Nanobody substitutions against a Comamonas kerstersii fimbrial-type adhesion protein

The target was a fimbrial-type adhesion domain-containing protein from Comamonas kerstersii, possibly a single domain of it. Its site combined a largely hydrophobic group of strand residues with neighbouring loops. Structures and outcomes alike were computed rather than measured, so every effect on binding is a prediction.

Target sequence: MLPSVAQSDLAGGVGNTAGETKFTIEVTGCTPSQTAESFKTVFSAVGPVTTNGNLDNTSANGATGVSLQLFDDAANQAMPLSNGPAEASPFTLEANSSSTSATYTVRYYSESTAPTVGPVSGAVMYAVRYE

Starting nanobody: DVQLVESGGGSVQAGGSLRLSCAASGRTSSILIFAWFRQAPGKEREFVVAISRFTGSTSYADSVKGRFTISVDNAKDTVYLQMNSLKPEDTAVYYCAAVAAAPSGLHTVDYWGLGTQVTVSS

Predicted structure:
Amino acid sequence: MLPSVAQSDLAGGVGNTAGETKFTIEVTGCTPSQTAESFKTVFSAVGPVTTNGNLDNTSANGATGVSLQLFDDAANQAMPLSNGPAEASPFTLEANSSSTSATYTVRYYSESTAPTVGPVSGAVMYAVRYE
Amino acid sequence: DVQLVESGGGSVQAGGSLRLSCAASGRTSSILIFAWFRQAPGKEREFVVAISRFTGSTSYADSVKGRFTISVDNAKDTVYLQMNSLKPEDTAVYYCAAVAAAPSGLHTVDYWGLGTQVTVSS
């Protein structure tokens, strides 16, 4: 869950961010091998995407001018979804391990200079692939 | 719990039309997004279209834009997919999906239907 933030934290311009929150995707039940394996996560939006590539707000009676942006901490870059699925930076299953994980950030993003108050929700589907 | 039941699948010639329905039952009041996904033989399940239940905003995969239209009847908790100008590439099992969420946050699909087959022959 992202924290509550003040309207003033996002007001005054497009592209302001707040409420950075980490989330983790775990990969378990892997067959161990003698060599490390490389994976990548592919994110697809489930719902509308803004022109800035962010998850548009789907909350009933929710905030206007605010979206959720996916951020790839390892690459220090946003993961825009406007051109279909976004591929995140690869991550590693260590040799002889049966599980691994990757951590990403989601944050509020201002889509207008004067966003309103209210809840903000968005949805993704992800898949983890061998690289 | 929410149950999603698809109907309306079948076989059609290329260029034809089909209309899929997905009836939601159970604790449907928390559903924010209805979506359709599809899975062709030997391929991963892919996003087709979603509708935000309360805002009415839609998102379509590029491969179906202009040909497919999603709509929702909130009184019946039923979502529809009108598929026009069908191509053999649209052949797949079509799954209804729902995102049910607490206020504020990043969510994933919570509920899946069992799917309905669509076959488009050339």
């Amino acid at each position: 869950m992202l924290p509550s933030v003040a309207q003033s934290d996002l007001a005054g311009g497009v592209g302001n961010t707040a409420g950075e929150t980490k989330f983790t995707i775990e990969v378990t039940g892997c067959t161990p091998s003698q060599t490390a394996e490389s994976f990548k996560t592919v994110f697809s939006a489930v719902g509308p995407v803004t022109t800035n590539g962010n998850l548009d707000n789907t909350s009933a009676n929710g905030a206007t001018g605010v979206s959720l942006q996916l951020f790839d901490d390892a690459a220090n870059q946003a993961m825009p979804l406007s051109n279909g699925p976004a591929e995140a930076s690869p991550f590693t299953l260590e040799a002889n391990s049966s599980s691994t994980s990757a951590t990403y950030t989601v944050r509020y993003y201002s889509e207008s200079t004067a966003p309103t108050v209210g809840p903000v929700s968005g949805a993704v589907m992800y898949a983890v692939r061998y690289e | 719990d929410v149950q999603l039941v698809e109907s309306g699948g079948g076989s059609v010639q290329a260029g034809g039309s089909l209309r899929l329905s997905c009836a939601a039952s159970g604790r449907t009041s928390s559903i924010l997004i209805f979506a359709w996904f599809r899975q062709a033989p030997g391929k991963e399940r892919e996003f087709v279209v979603a509708i935000s239940r309360f805002t009415g905003s839609t998102s379509y995969a590029d491969s179906v834009k202009g040909r497919f239209t999603i709509s929702v009847d909130n009184a019946k908790d039923t979502v529809y997919l009108q598929m026009n100008s069908l191509k053999p590439e649209d052949t797949a099992v079509y799954y209804c999906a729902a995102v049910a969420a607490a206020p504020s946050g990043l969510h994933t699909v919570d509920y899946w239907g069992l799917g309905t087959q669509v076959t488009v022959s050339s």

Residues were numbered sequentially along each chain, not by an antibody scheme. In the starting design, the first incumbent, CDR3 hydrogen-bonded to the backbone of target V120, G122 and V124 and set binder L106 against the strands. CDR1 and CDR2 met the loops around target V46 and T58, while framework E44 formed a salt bridge with target R129.

1. With S to K at both positions 57 and 59 in CDR2, predicted binding improved. K57 kept the contact with target P48 and added a salt bridge to target D56. K59 gave up serine's hydrogen bond to the target G47 backbone but reached target V49. The new charge pair plausibly helped, although neither substitution was tested alone. Both were carried forward.

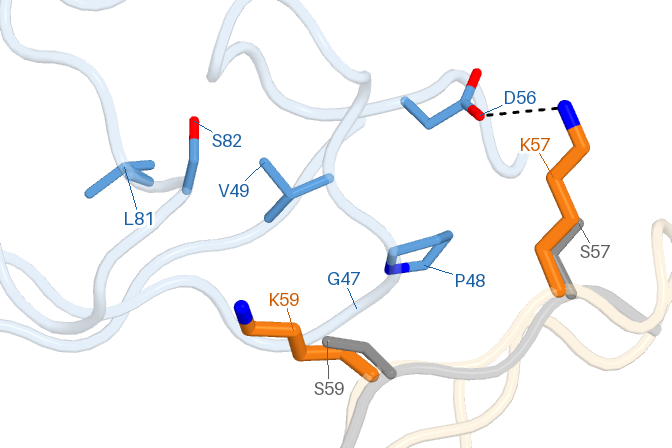
S to K at positions 57 and 59, with old side chains gray, new ones orange and target residues, including G47, P48, V49 and D56, blue. Throughout, dashed lines are the polar contacts of just the one model drawn; the description keeps to bonds found in a majority of the models.

2. Under G to M at position 105 in CDR3, modelled affinity fell sharply. Glycine had made backbone hydrogen bonds to target V120 and G122. Methionine kept only the second and lay against target M1, while binder S104 rearranged its bonds and binder L106 lost target L70. In this design the larger residue appeared to unsettle the loop, and it was not kept.

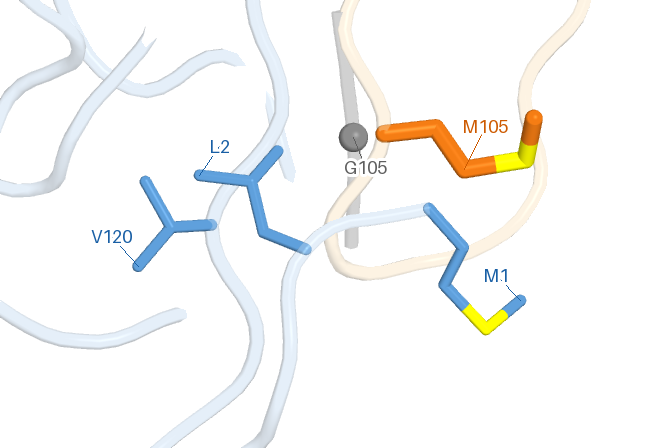
G to M at position 105, with target M1, L2 and V120.

3. As for K to R at position 59, the nanobody was predicted to bind better. Lysine had only rested against target G47 and V49. Arginine hydrogen-bonded to the backbone of target A45 and G47 and also touched P48 and V49. Its guanidinium group carries several donors, which probably suited the loop's carbonyls. This variant became the incumbent.

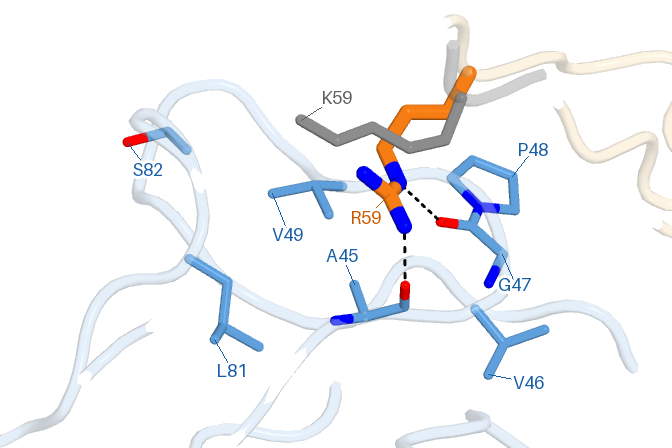
K to R at position 59, with target A45 through V49.

4. With F to Y at position 54 and R to S at position 59, computed binding weakened. Tyrosine met target A60 as phenylalanine had. Serine retained a hydrogen bond to target G47 but lost the one to A45, along with arginine's packing. That loss seemed the likelier cause, though the pairing left it unproven. The incumbent stayed.

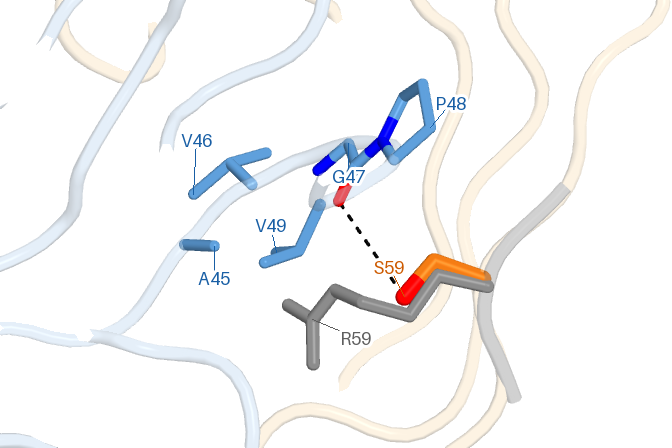
R to S at position 59, with target A45 through V49.

5. Under R to V at position 59, expected affinity dropped steeply. Valine touched target G47 and P48, but its short, nonpolar side chain could replace none of arginine's hydrogen bonds. This single substitution suggested that the target loop rewarded reach and hydrogen-bond donors. R59 was retained.

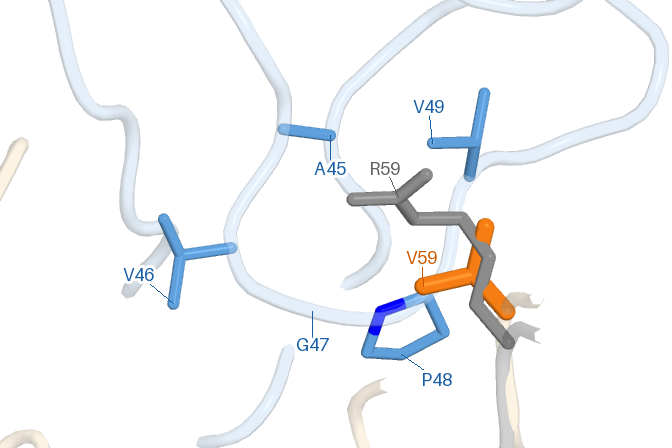
R to V at position 59, with target A45 through V49.

6. As for I to L at position 33 and T to V at position 108, the nanobody ended up binding worse in the prediction. In CDR1, leucine kept isoleucine's contact with target G47 but lost T58. In CDR3, valine lacked the hydroxyl that had bonded to the target V124 backbone and only grazed that residue. Either loss could have mattered, and both substitutions were dropped.

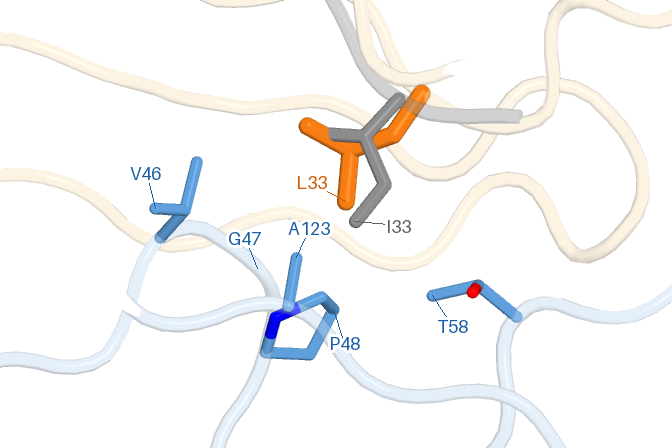
I to L at position 33, with target V46, G47 and T58.

7. With F to H at position 54, modelled binding improved. Both rings lay against target A60, so the local contacts did not explain the gain. Binder R59 added a hydrogen bond to the target V46 backbone, perhaps because CDR2 settled differently around the smaller, more polar ring. H54 joined the incumbent.

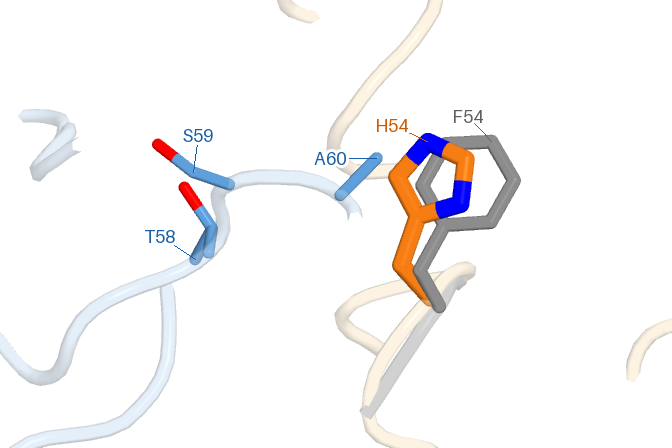
F to H at position 54, with target T58, S59 and A60.

8. Under T to N at position 108, predicted affinity held about steady. Threonine's hydrogen bond to the target V124 backbone gave way to asparagine packing against target M125, apparently an even exchange. The incumbent kept T108.

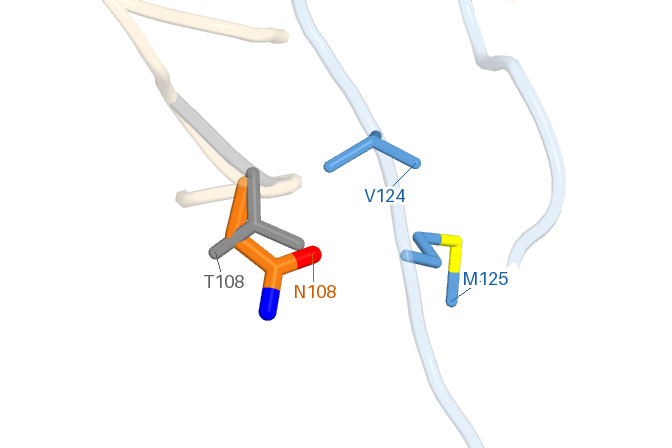
T to N at position 108, with target V124 and M125.

9. As for S to A at position 52 and G to M at position 105, the nanobody was computed to bind better. Alanine preserved serine's contacts with target P48 and T58. Methionine kept the backbone bond to target G122 and this time nestled among target T21, L68, V106 and Y108, a mostly hydrophobic patch suited to its flexible side chain. The different seating may explain the contrast with variant 2, but A52, H54 and R59 were all new since then, and what enabled it was not isolated. Both substitutions were carried forward.

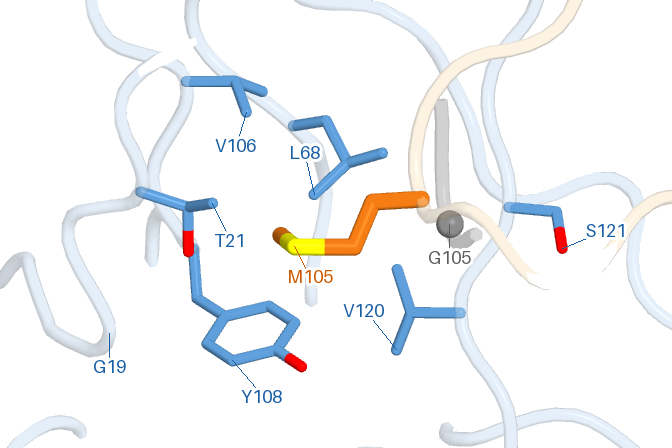
G to M at position 105, with target T21, L68, V106 and Y108.

10. With T to D at position 55 in CDR2, predicted binding weakened. Threonine had only brushed target N57, and aspartate found no lasting partner, so the contacts explained little. A negative charge near the loop bearing target D56 may have been unfavorable. T55 stayed.

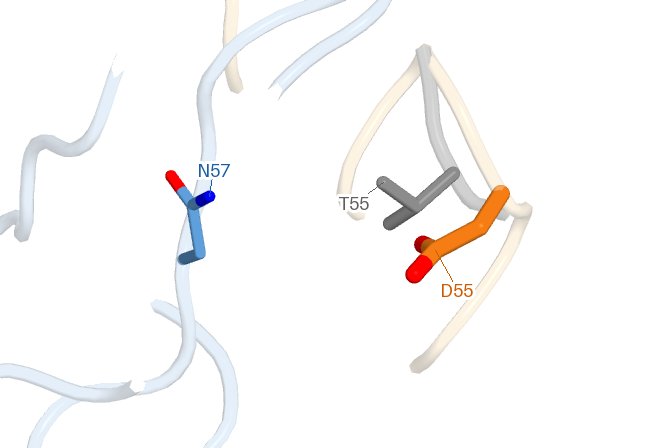
T to D at position 55, with target N57.

11. Under L to E at position 106, computed affinity went down by a wide margin. Leucine had packed against target F23, L70, V106 and V124, whereas glutamate held none of them. Binder M105 also lost target Y108 and its bond to target G122. The cost of burying a charge in such a hydrophobic cluster probably disrupted this part of CDR3. The incumbent stood.

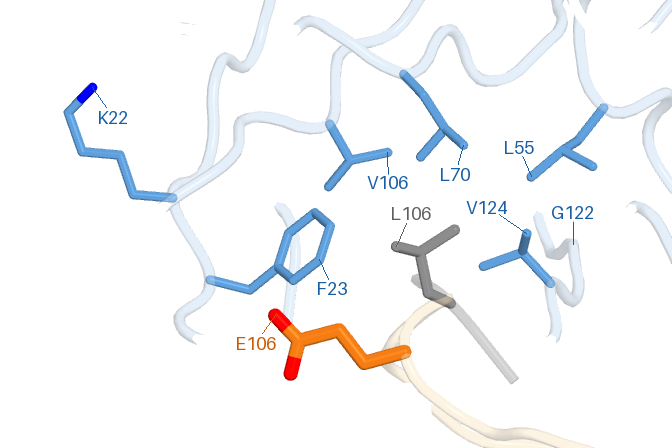
L to E at position 106, with target F23, L70, V106 and V124.

12. As for I to S at position 33, the nanobody was expected to bind far worse. Serine gained a hydrogen bond to the target V46 backbone but gave up packing against target G47 and T58. Binder R59 also lost its bonds to target V46 and G47, suggesting that isoleucine's bulk helped position the loop for arginine. I33 was retained.

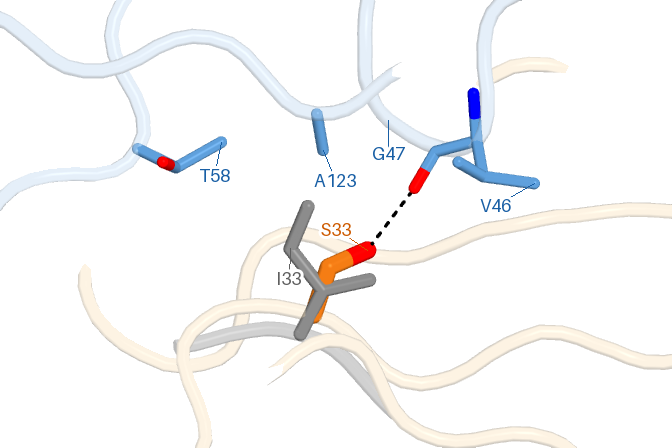
I to S at position 33, with target V46, G47 and T58.

13. With H to L at position 107 and T to W at position 108, modelled binding was about unchanged. Leucine kept the main-chain pairing with target G122 and V124 but lost histidine's side-chain bond to G122 and its contact with A123. Tryptophan exchanged threonine's hydrogen bond for packing across target V124, M125 and Y126. Added surface may have offset the lost bonds. Neither substitution was adopted.

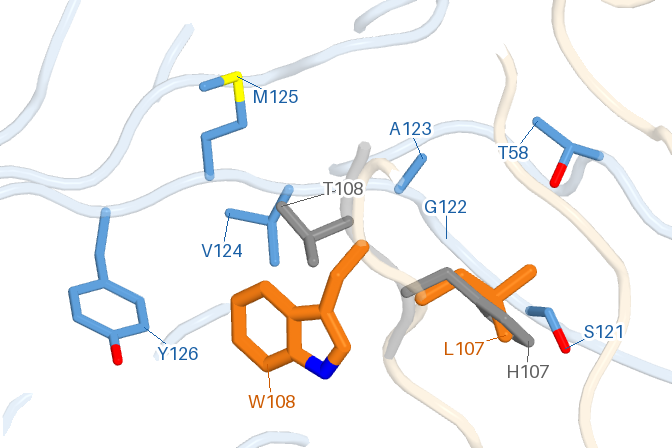
H to L at position 107 and T to W at position 108, with target S121 through Y126.

14. Under A to G at position 35 and A to L at position 52, predicted affinity went down. Glycine lost alanine's marginal contact with target V46, and leucine touched target T58 but no longer P48. Binder R59, V99 and L106 each lost a contact too. Crowding at position 52 or added flexibility at position 35 could have been responsible, and both alanines stayed.

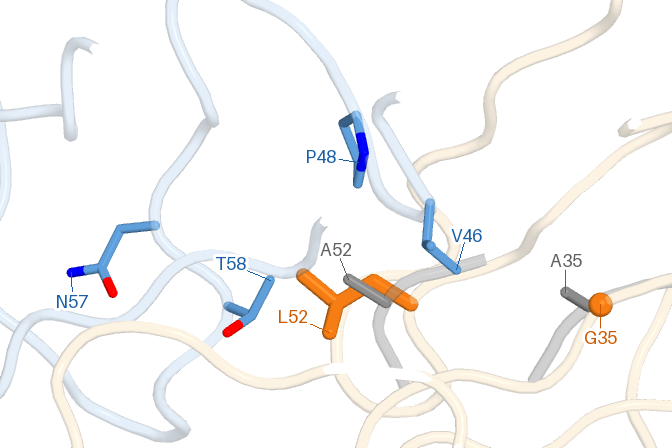
A to G at position 35 and A to L at position 52, with target V46, P48 and T58.

15. As for H to N at position 107 and T to V at position 108, the nanobody bound worse in the model. Asparagine preserved histidine's hydrogen bonds but lost target S121, while valine again forfeited threonine's bond to target V124. Framework W112 also lost target M125. Valine at position 108 had now appeared in two poorer variants, though never alone. The incumbent was unchanged.

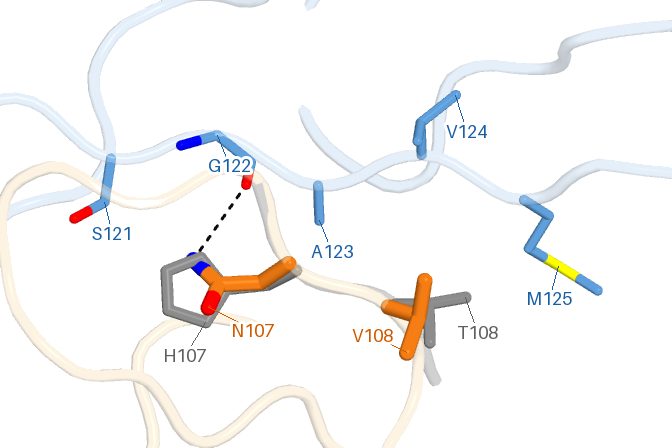
H to N at position 107 and T to V at position 108, with target S121 through M125.

16. With R to W at position 59 and L to K at position 106, predicted binding weakened greatly. The nanobody could not be placed reliably on the target, so its new contacts were unknown. Removing arginine's bonds to target A45, V46 and G47 while bringing a charge to leucine's hydrophobic site plausibly undermined two anchors at once. The variant was discarded.

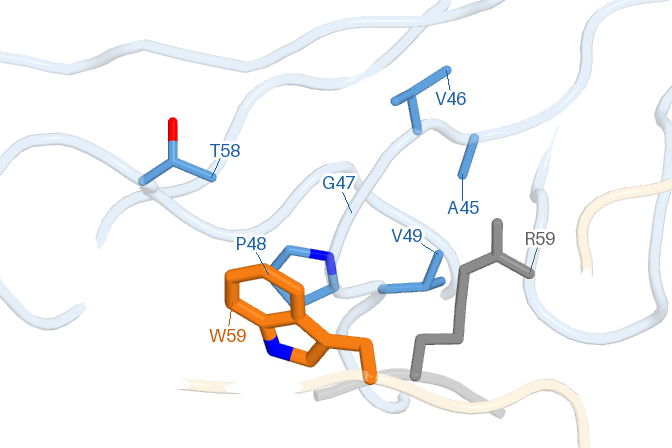
R to W at position 59, with target A45 through V49 and T58.

The best design overall was variant 9, which differed from the start by A52, H54, K57, R59 and M105. It was predicted to bind far better than the starting nanobody, with a confidently modelled interface.

Final nanobody: DVQLVESGGGSVQAGGSLRLSCAASGRTSSILIFAWFRQAPGKEREFVVAIARHTGKTRYADSVKGRFTISVDNAKDTVYLQMNSLKPEDTAVYYCAAVAAAPSMLHTVDYWGLGTQVTVSS

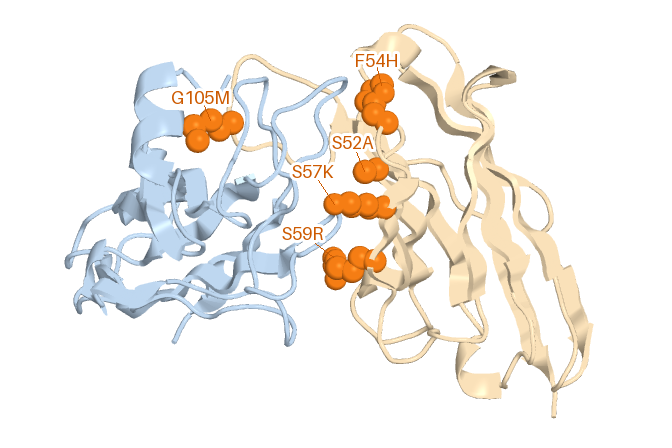
The final complex, with the target pale blue, the binder pale orange and the side chains that differ from the start as orange spheres.

The predictions favored a binder with two anchors. In CDR3, that meant hydrophobic L106 against target F23, L70, V106 and V124, flanked by backbone pairing with target G122 and V124. Binder M105 was favored only in the design where it reached the adjoining hydrophobic patch. In CDR2, it meant the long hydrogen-bond donor R59 along the backbone of target A45 to G47, apparently supported by nonpolar I33 from CDR1.

Around these anchors, the predictions favored histidine over phenylalanine at binder position 54 and, on paired evidence only, a small residue at 52 and a lysine at 57 facing target D56. Binder position 108 seemed tolerant when its side chain either hydrogen-bonded or packed. The changes to avoid were a charge at position 106, a short side chain at 59, serine at 33 and aspartate at 55.